# Shaping a nanobody against an archaeal PIN domain protein

The binder covers a mostly helical surface of a PIN domain-containing protein from Archaea, where aromatic and aliphatic side chains lie beside acidic ones.

Target sequence: MIEFVLDSYAIIEFLKGNKKFEKYFDEGKSVTTKLQMAEVYFNVLRDFGELMAEYDYDSLIGFEHPLSDETIKGAMRKRLELKQKGKDISYADAIGYQLSLDLKAKFITGDNEFRDLENVIFIK

Starting nanobody (VHH): EVQLVESGGGLVQPGGSLRLSCAASGRTENIKFMGWYRQAPGKGRELVAGILTSTGYTGYADSVKGRFTISRDNAKNTLYLQMNSLRPEDTAVYYCAFSDGLFLGEASDDNDYWGQGTLVTVSS

Backbone model:
Amino acid sequence: MIEFVLDSYAIIEFLKGNKKFEKYFDEGKSVTTKLQMAEVYFNVLRDFGELMAEYDYDSLIGFEHPLSDETIKGAMRKRLELKQKGKDISYADAIGYQLSLDLKAKFITGDNEFRDLENVIFIK
Amino acid sequence: EVQLVESGGGLVQPGGSLRLSCAASGRTENIKFMGWYRQAPGKGRELVAGILTSTGYTGYADSVKGRFTISRDNAKNTLYLQMNSLRPEDTAVYYCAFSDGLFLGEASDDNDYWGQGTLVTVSS
């Protein structure tokens, strides 16, 4: 059963050696989406180069959860709802968060915009 | 479980060529990455070239693209680095490394296997 949805911050901090995130990197329990994978690829490519970005992306394939049209549309409705409440979250975070709600899994994030939302494990 | 022994280093004039070999022994069936790193005196270790075993992707640091070629011989369990058009800045200890870790680099530290290194000196 999927327990966690990882945002890109969690993945990047784990790559940097932050042990607070270590327990969330189990392919049987944790997922992410292509959007988070794209953000991670960009960050690793920028900071460490193409070979490391290719390796790390390849490892993330095992964590990928496919995105349904319903999840994408629900994420955009949630993003609009949160924006109307004064929260400014990215498309990728909205999709990851909505996926966590759809799977009844916790959204692992370091973004303060999510700190007081349901279904979130906030890790700085 | 995996042991790596590098060979082929030496002194060469600028513009010359060397071929490094890395003989692997032990259980290599779970290896996801095979590559060469180098460390110049007083500098940090840098990734030079690598192969992702899952996809066959080969990648090179920008500083060596077009001059170095990584290859492997699965029958001999040996990794090679052909180094052409050598420059003084290529002077370093070259290390062969294999990895079965989730991510490459600092986050995957316990799953890396290293050789002892072979010295390449490019000097007139």

Residues are numbered sequentially along each chain, without an antibody numbering scheme. The nanobody's binding loops are CDR1, CDR2 and CDR3. Each trial makes replacements in the parent, the best design so far, and is compared with it. All structures and binding effects here are computed rather than measured, and may be mistaken.

## 1. What does S54R do in CDR2?

Result: S54R is predicted to strengthen binding and is carried forward. Serine makes a hydrogen bond to target D58, whereas arginine forms a salt bridge with it. Pairing opposite charges probably explains the gain.

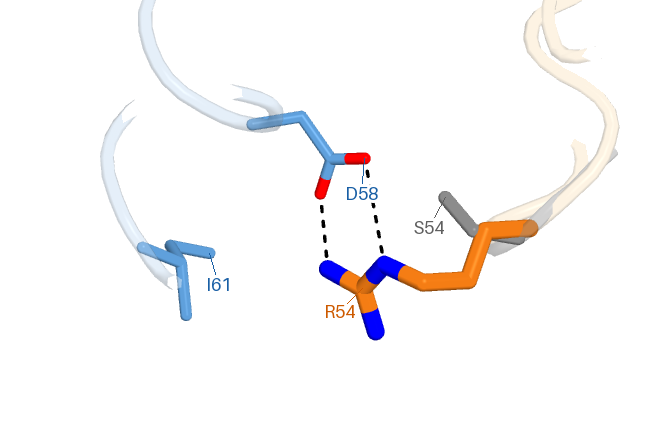
S54R beside target D58 and I61, with the old side chain gray, the new one orange and target residues blue. In every panel, a dashed line is a polar contact in that particular model; a bond that most other predictions lack is treated as absent in the text.

## 2. How does L104F fare in CDR3?

Result: L104F is predicted to be advantageous and joins the parent. Both residues pack against target M52 and Y55, with a backbone hydrogen bond to D56. The broader ring may fit this surface better, even though binder L102 stops packing against target S59.

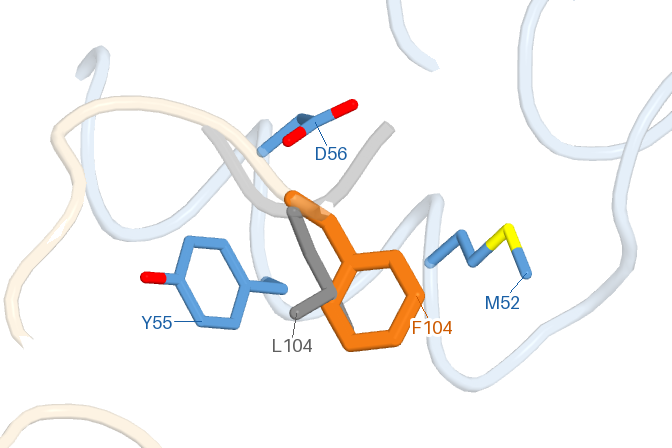
L104F beside target M52, Y55 and D56.

## 3. What follows from F33L+Y57R+G101M, across all three loops?

Result: This combination is predicted to be severely damaging, so the parent stays. In the parent, F33 lies against target L51 and Y55, Y57 covers target E50, L51 and E54, and G101 has a backbone hydrogen bond to target Y55. The variant cannot be placed reliably, so its contacts are unknown and no single replacement can be blamed.

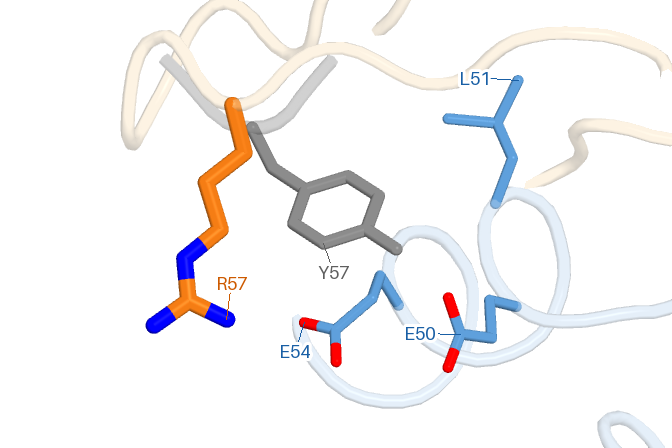
Y57R laid onto the parent's pose, beside target E50, L51 and E54.

## 4. What does S99T+G101R do in CDR3?

Result: The variant is expected to be a stronger binder and becomes the parent. Binder T99 packs against target Y55, which serine only grazed, while R101 keeps the backbone hydrogen bond to that tyrosine. Binder E106 gains contact with target F14, and binder L52 loses contact with target L51. Threonine's extra methyl group may help, but neither replacement is tested alone.

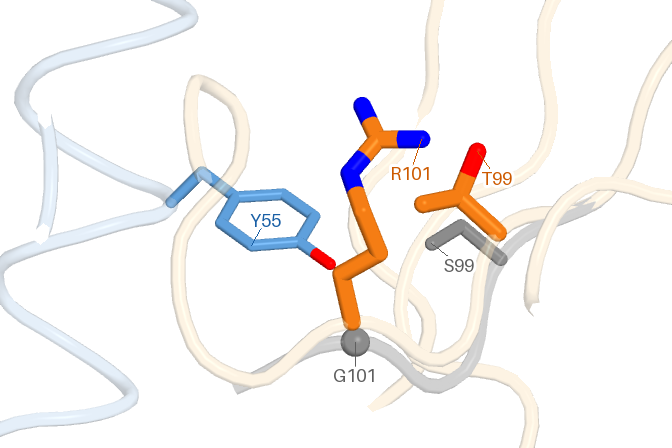
S99T+G101R beside target Y55.

## 5. Does E106Q in CDR3 make a difference?

Result: E106Q is predicted to be tolerated, with essentially no change, and is not adopted. Glutamine still rests against target F14 but lacks the backbone-to-backbone hydrogen bond with target L15. The negative charge appears dispensable here.

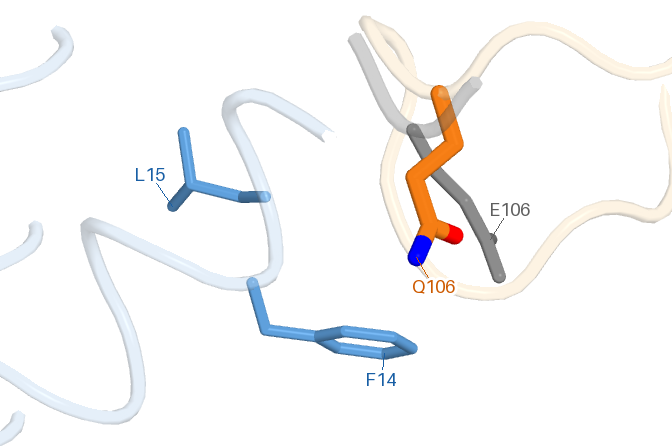
E106Q beside target F14 and L15.

## 6. How does F33L+L52I+E106Q fare, with one replacement per loop?

Result: Together they are predicted to strengthen binding, and all are carried forward. In CDR1, L33 keeps the packing against target L51 and Y55. In CDR2, I52 meets target L51 and Y55, where leucine met E54 and Y55. In CDR3, Q106 retains target F14 and the backbone bond to L15, and adds packing against L15.

A closer nonpolar fit is plausible, though the credit cannot be divided. E106Q made little difference alone, so the gain seems to need at least one of the others.

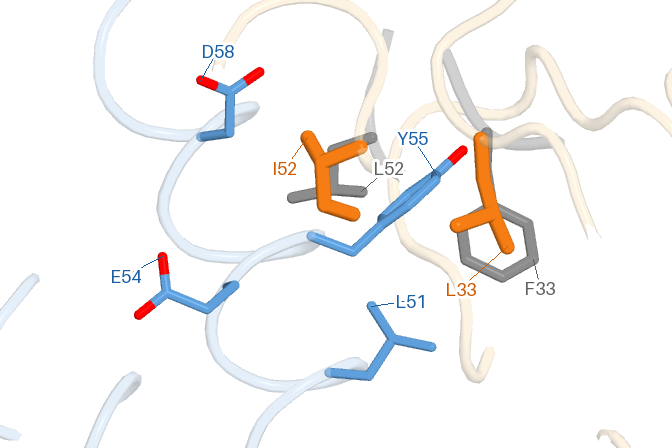
F33L+L52I beside target L51, E54, Y55 and D58.

## 7. What happens with Y57R+D100I in CDR2 and CDR3?

Result: A much weaker binder is expected, and the parent is retained. Binder R57 forms salt bridges with target E50 and E54 but gives up tyrosine's packing against E50 and L51. Binder position 100 only skims target Y55 either way. The new charge pairs may not repay the lost ring. Y57R also appears in trial 3, which adds suspicion without isolating it.

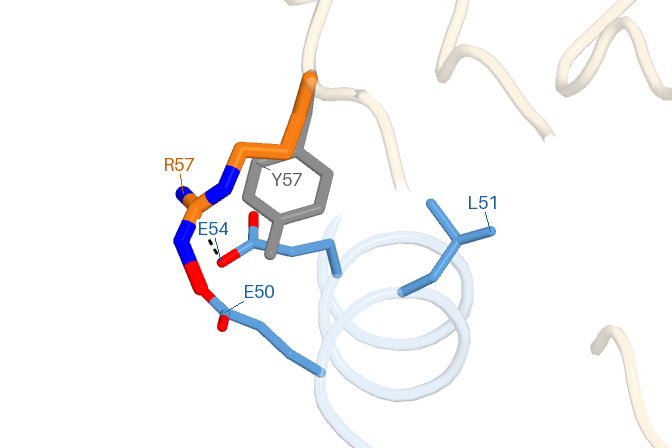
Y57R beside target E50, L51 and E54.

## 8. What does I52K+F103H do in CDR2 and CDR3?

Result: The pair is predicted to weaken binding sharply and is dropped. The parent's I52 touches target L51 and Y55, while its F103 nestles among target F14, L15, F25, D56, S59 and L60. No dependable bound arrangement emerges for the variant. Both replacements bring polarity to largely nonpolar contacts, so either could be responsible.

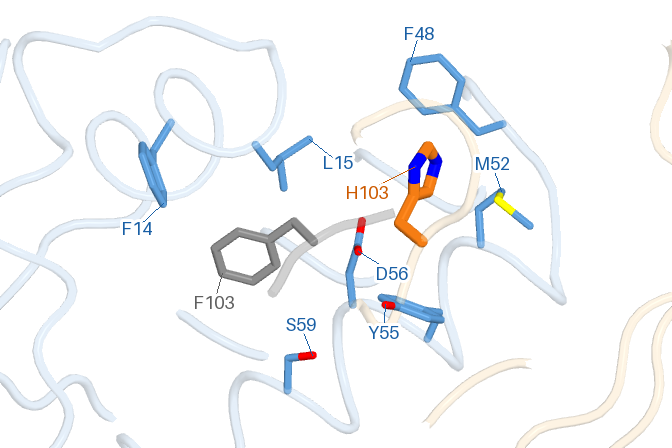
F103H laid onto the parent's pose, with target F14, L15, F48, M52, Y55, D56 and S59.

## 9. How does Y57F fare in CDR2?

Result: Y57F is predicted to be neutral, and the parent keeps tyrosine. Phenylalanine loses the hydrogen bond to target E50 but preserves packing against E50, L51 and E54. This suggests that the ring matters more than its hydroxyl.

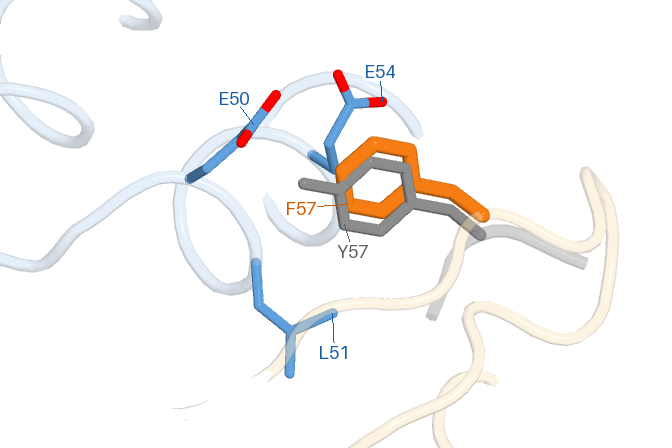
Y57F beside target E50, L51 and E54.

## 10. What follows from I52W+T55N in CDR2?

Result: These replacements are predicted to be highly damaging and are not kept. Tryptophan retains target L51 and Y55 and also reaches E54 and D58. Binder T55 brushed target D58, whereas N55 has no stable contact. Binder Y57 stops packing against target E50 and L51, although framework K65 gains a salt bridge to E50. The bulky tryptophan may displace Y57, but T55N could also contribute.

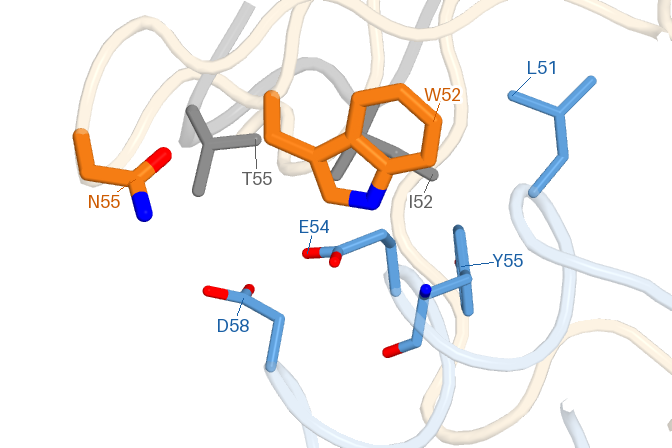
I52W+T55N beside target L51, E54, Y55 and D58.

## 11. Does F103Y in CDR3 make a difference?

Result: F103Y is predicted to weaken binding greatly, so phenylalanine stays. Tyrosine keeps target F14 and L15 but loses F25, D56, S59 and L60. Binder L102 also loses target F25, while I52 gains target E54. The added hydroxyl probably fits poorly in this largely nonpolar pocket, since burying it takes both room and a hydrogen-bond partner.

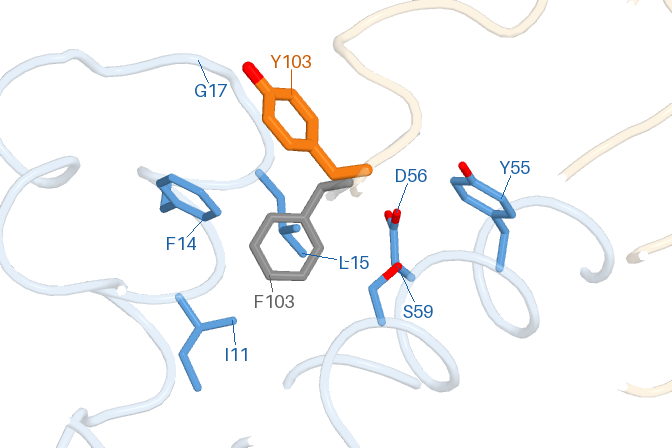
F103Y with target I11, F14, L15, G17, Y55, D56 and S59.

## 12. What happens with R54K+D100E in CDR2 and CDR3?

Result: The variant is expected to be a weaker binder and is set aside. Lysine still touches target D58 but lacks arginine's salt bridge. Binder position 100 remains at the fringe of target Y55, and I52 gains target E54. The missing salt bridge is the likeliest cause, though the replacements are not separated.

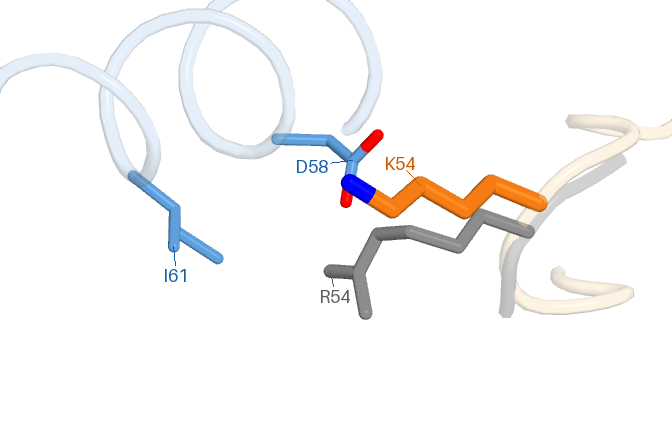
R54K beside target D58 and I61.

## 13. What does N111F do in CDR3?

Result: N111F is predicted to be damaging and is left out. Neither residue contacts the target consistently. Elsewhere, binder K32 loses its hydrogen bond to target S59, and binder R54 and T99 lose packing against target D58 and Y55, respectively. Binder I52 gains target E54, while G105 and Q106 gain hydrogen bonds to target D56 and K16. The effect may be indirect, and these mixed changes do not clearly explain it.

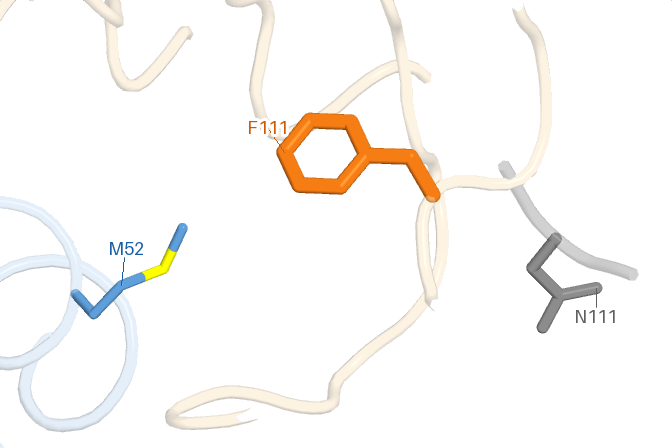
N111F beside target M52, with the parent laid onto the variant's pose.

## 14. How does K32N+Y57F+F104G fare, across all three loops?

Result: Binding is predicted to weaken greatly, and the parent stands. Binder N32 loses the hydrogen bond to target S59, and F57 the one to target E50. Binder G104 keeps its backbone bond to target D56 but has no side chain to cover M52 and Y55.

Nearby, binder T99 loses target Y55, and L102 loses target F25 and its bond to S59, while F103 gains target S59 backbone bonding and F63 packing. Since Y57F alone was neutral, suspicion falls on K32N and especially F104G, which removes a ring and may loosen CDR3.

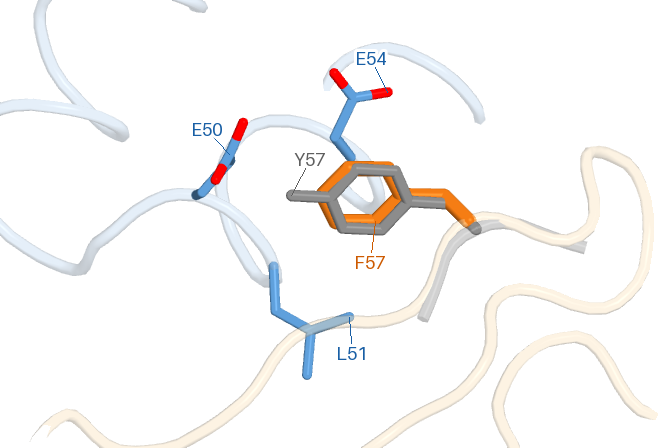
Y57F beside target E50, L51 and E54.

## 15. What follows from I52N in CDR2?

Result: I52N is predicted to be severely damaging and is discarded. Asparagine makes a hydrogen bond to target D58 but gives up packing against L51 and Y55. Binder T99 also loses target Y55. The polar bond apparently cannot replace the nonpolar contact.

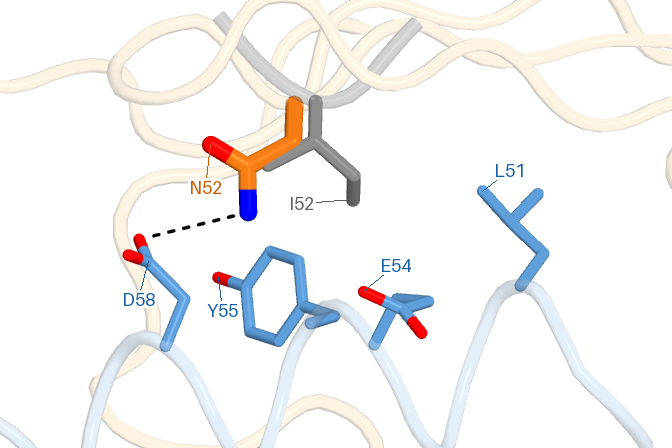
I52N beside target L51, E54, Y55 and D58.

## 16. What does L102V do in CDR3?

Result: L102V is predicted to weaken binding, so leucine stays. Valine preserves the backbone hydrogen bond to target S59 but loses packing against F25 and F63. Binder F103 also loses target F25. The shorter side chain probably cannot reach these rings.

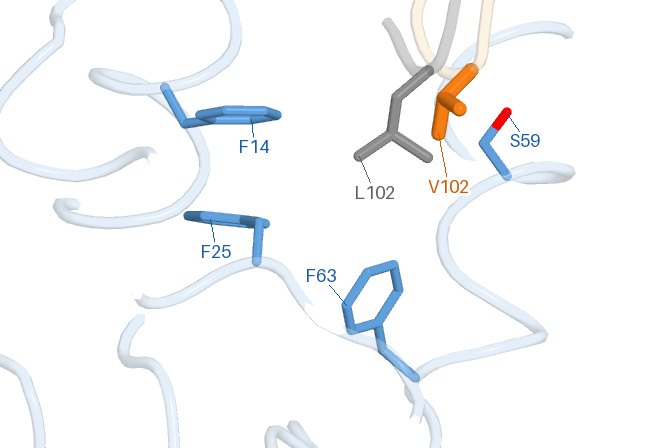
L102V beside target F14, F25, S59 and F63.

## The best design and what this target wants

The best design comes from trial 6 and carries F33L+L52I+S54R+S99T+G101R+L104F+E106Q. It is expected to be a much stronger binder than the starting nanobody, and its interface is modelled with confidence.

Final sequence: EVQLVESGGGLVQPGGSLRLSCAASGRTENIKLMGWYRQAPGKGRELVAGIITRTGYTGYADSVKGRFTISRDNAKNTLYLQMNSLRPEDTAVYYCAFTDRLFFGQASDDNDYWGQGTLVTVSS

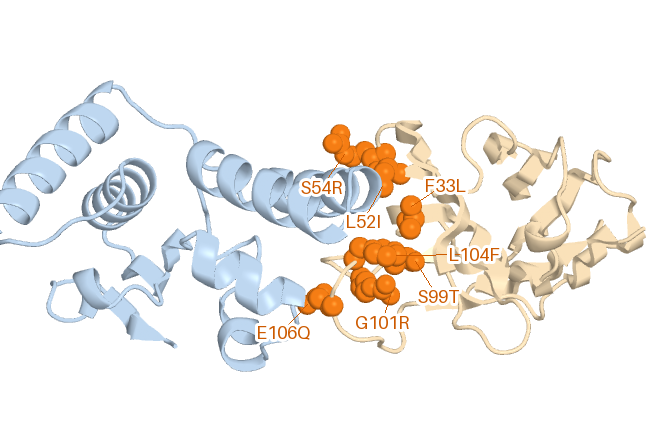
The final complex, with the target pale blue, the binder pale orange and side chains that differ from the start as orange spheres.

The predictions favor a nonpolar stretch in CDR3. Binder L102 reaches target F25 and F63, F103 fills the pocket around target F14, L15, F25 and L60, and F104 covers target M52 and Y55. Backbone hydrogen bonds to target L15, Y55, D56 and S59 appear to hold this loop in place.

Around target L51 and Y55, they favor medium-sized aliphatic residues at binder positions 33 and 52, with threonine at 99, although these arrived in combinations. At the acidic edge, they favor arginine at binder position 54 to pair with target D58, and either tyrosine or phenylalanine at binder position 57.

Single replacements argue against asparagine at binder position 52, shortening 102, adding a hydroxyl at 103 and placing phenylalanine at 111. With less certainty, combinations argue against lysine or tryptophan at 52, lysine at 54, arginine at 57 and glycine at 104. Overall, the predictions favor adding polar contacts only where the nonpolar packing is preserved.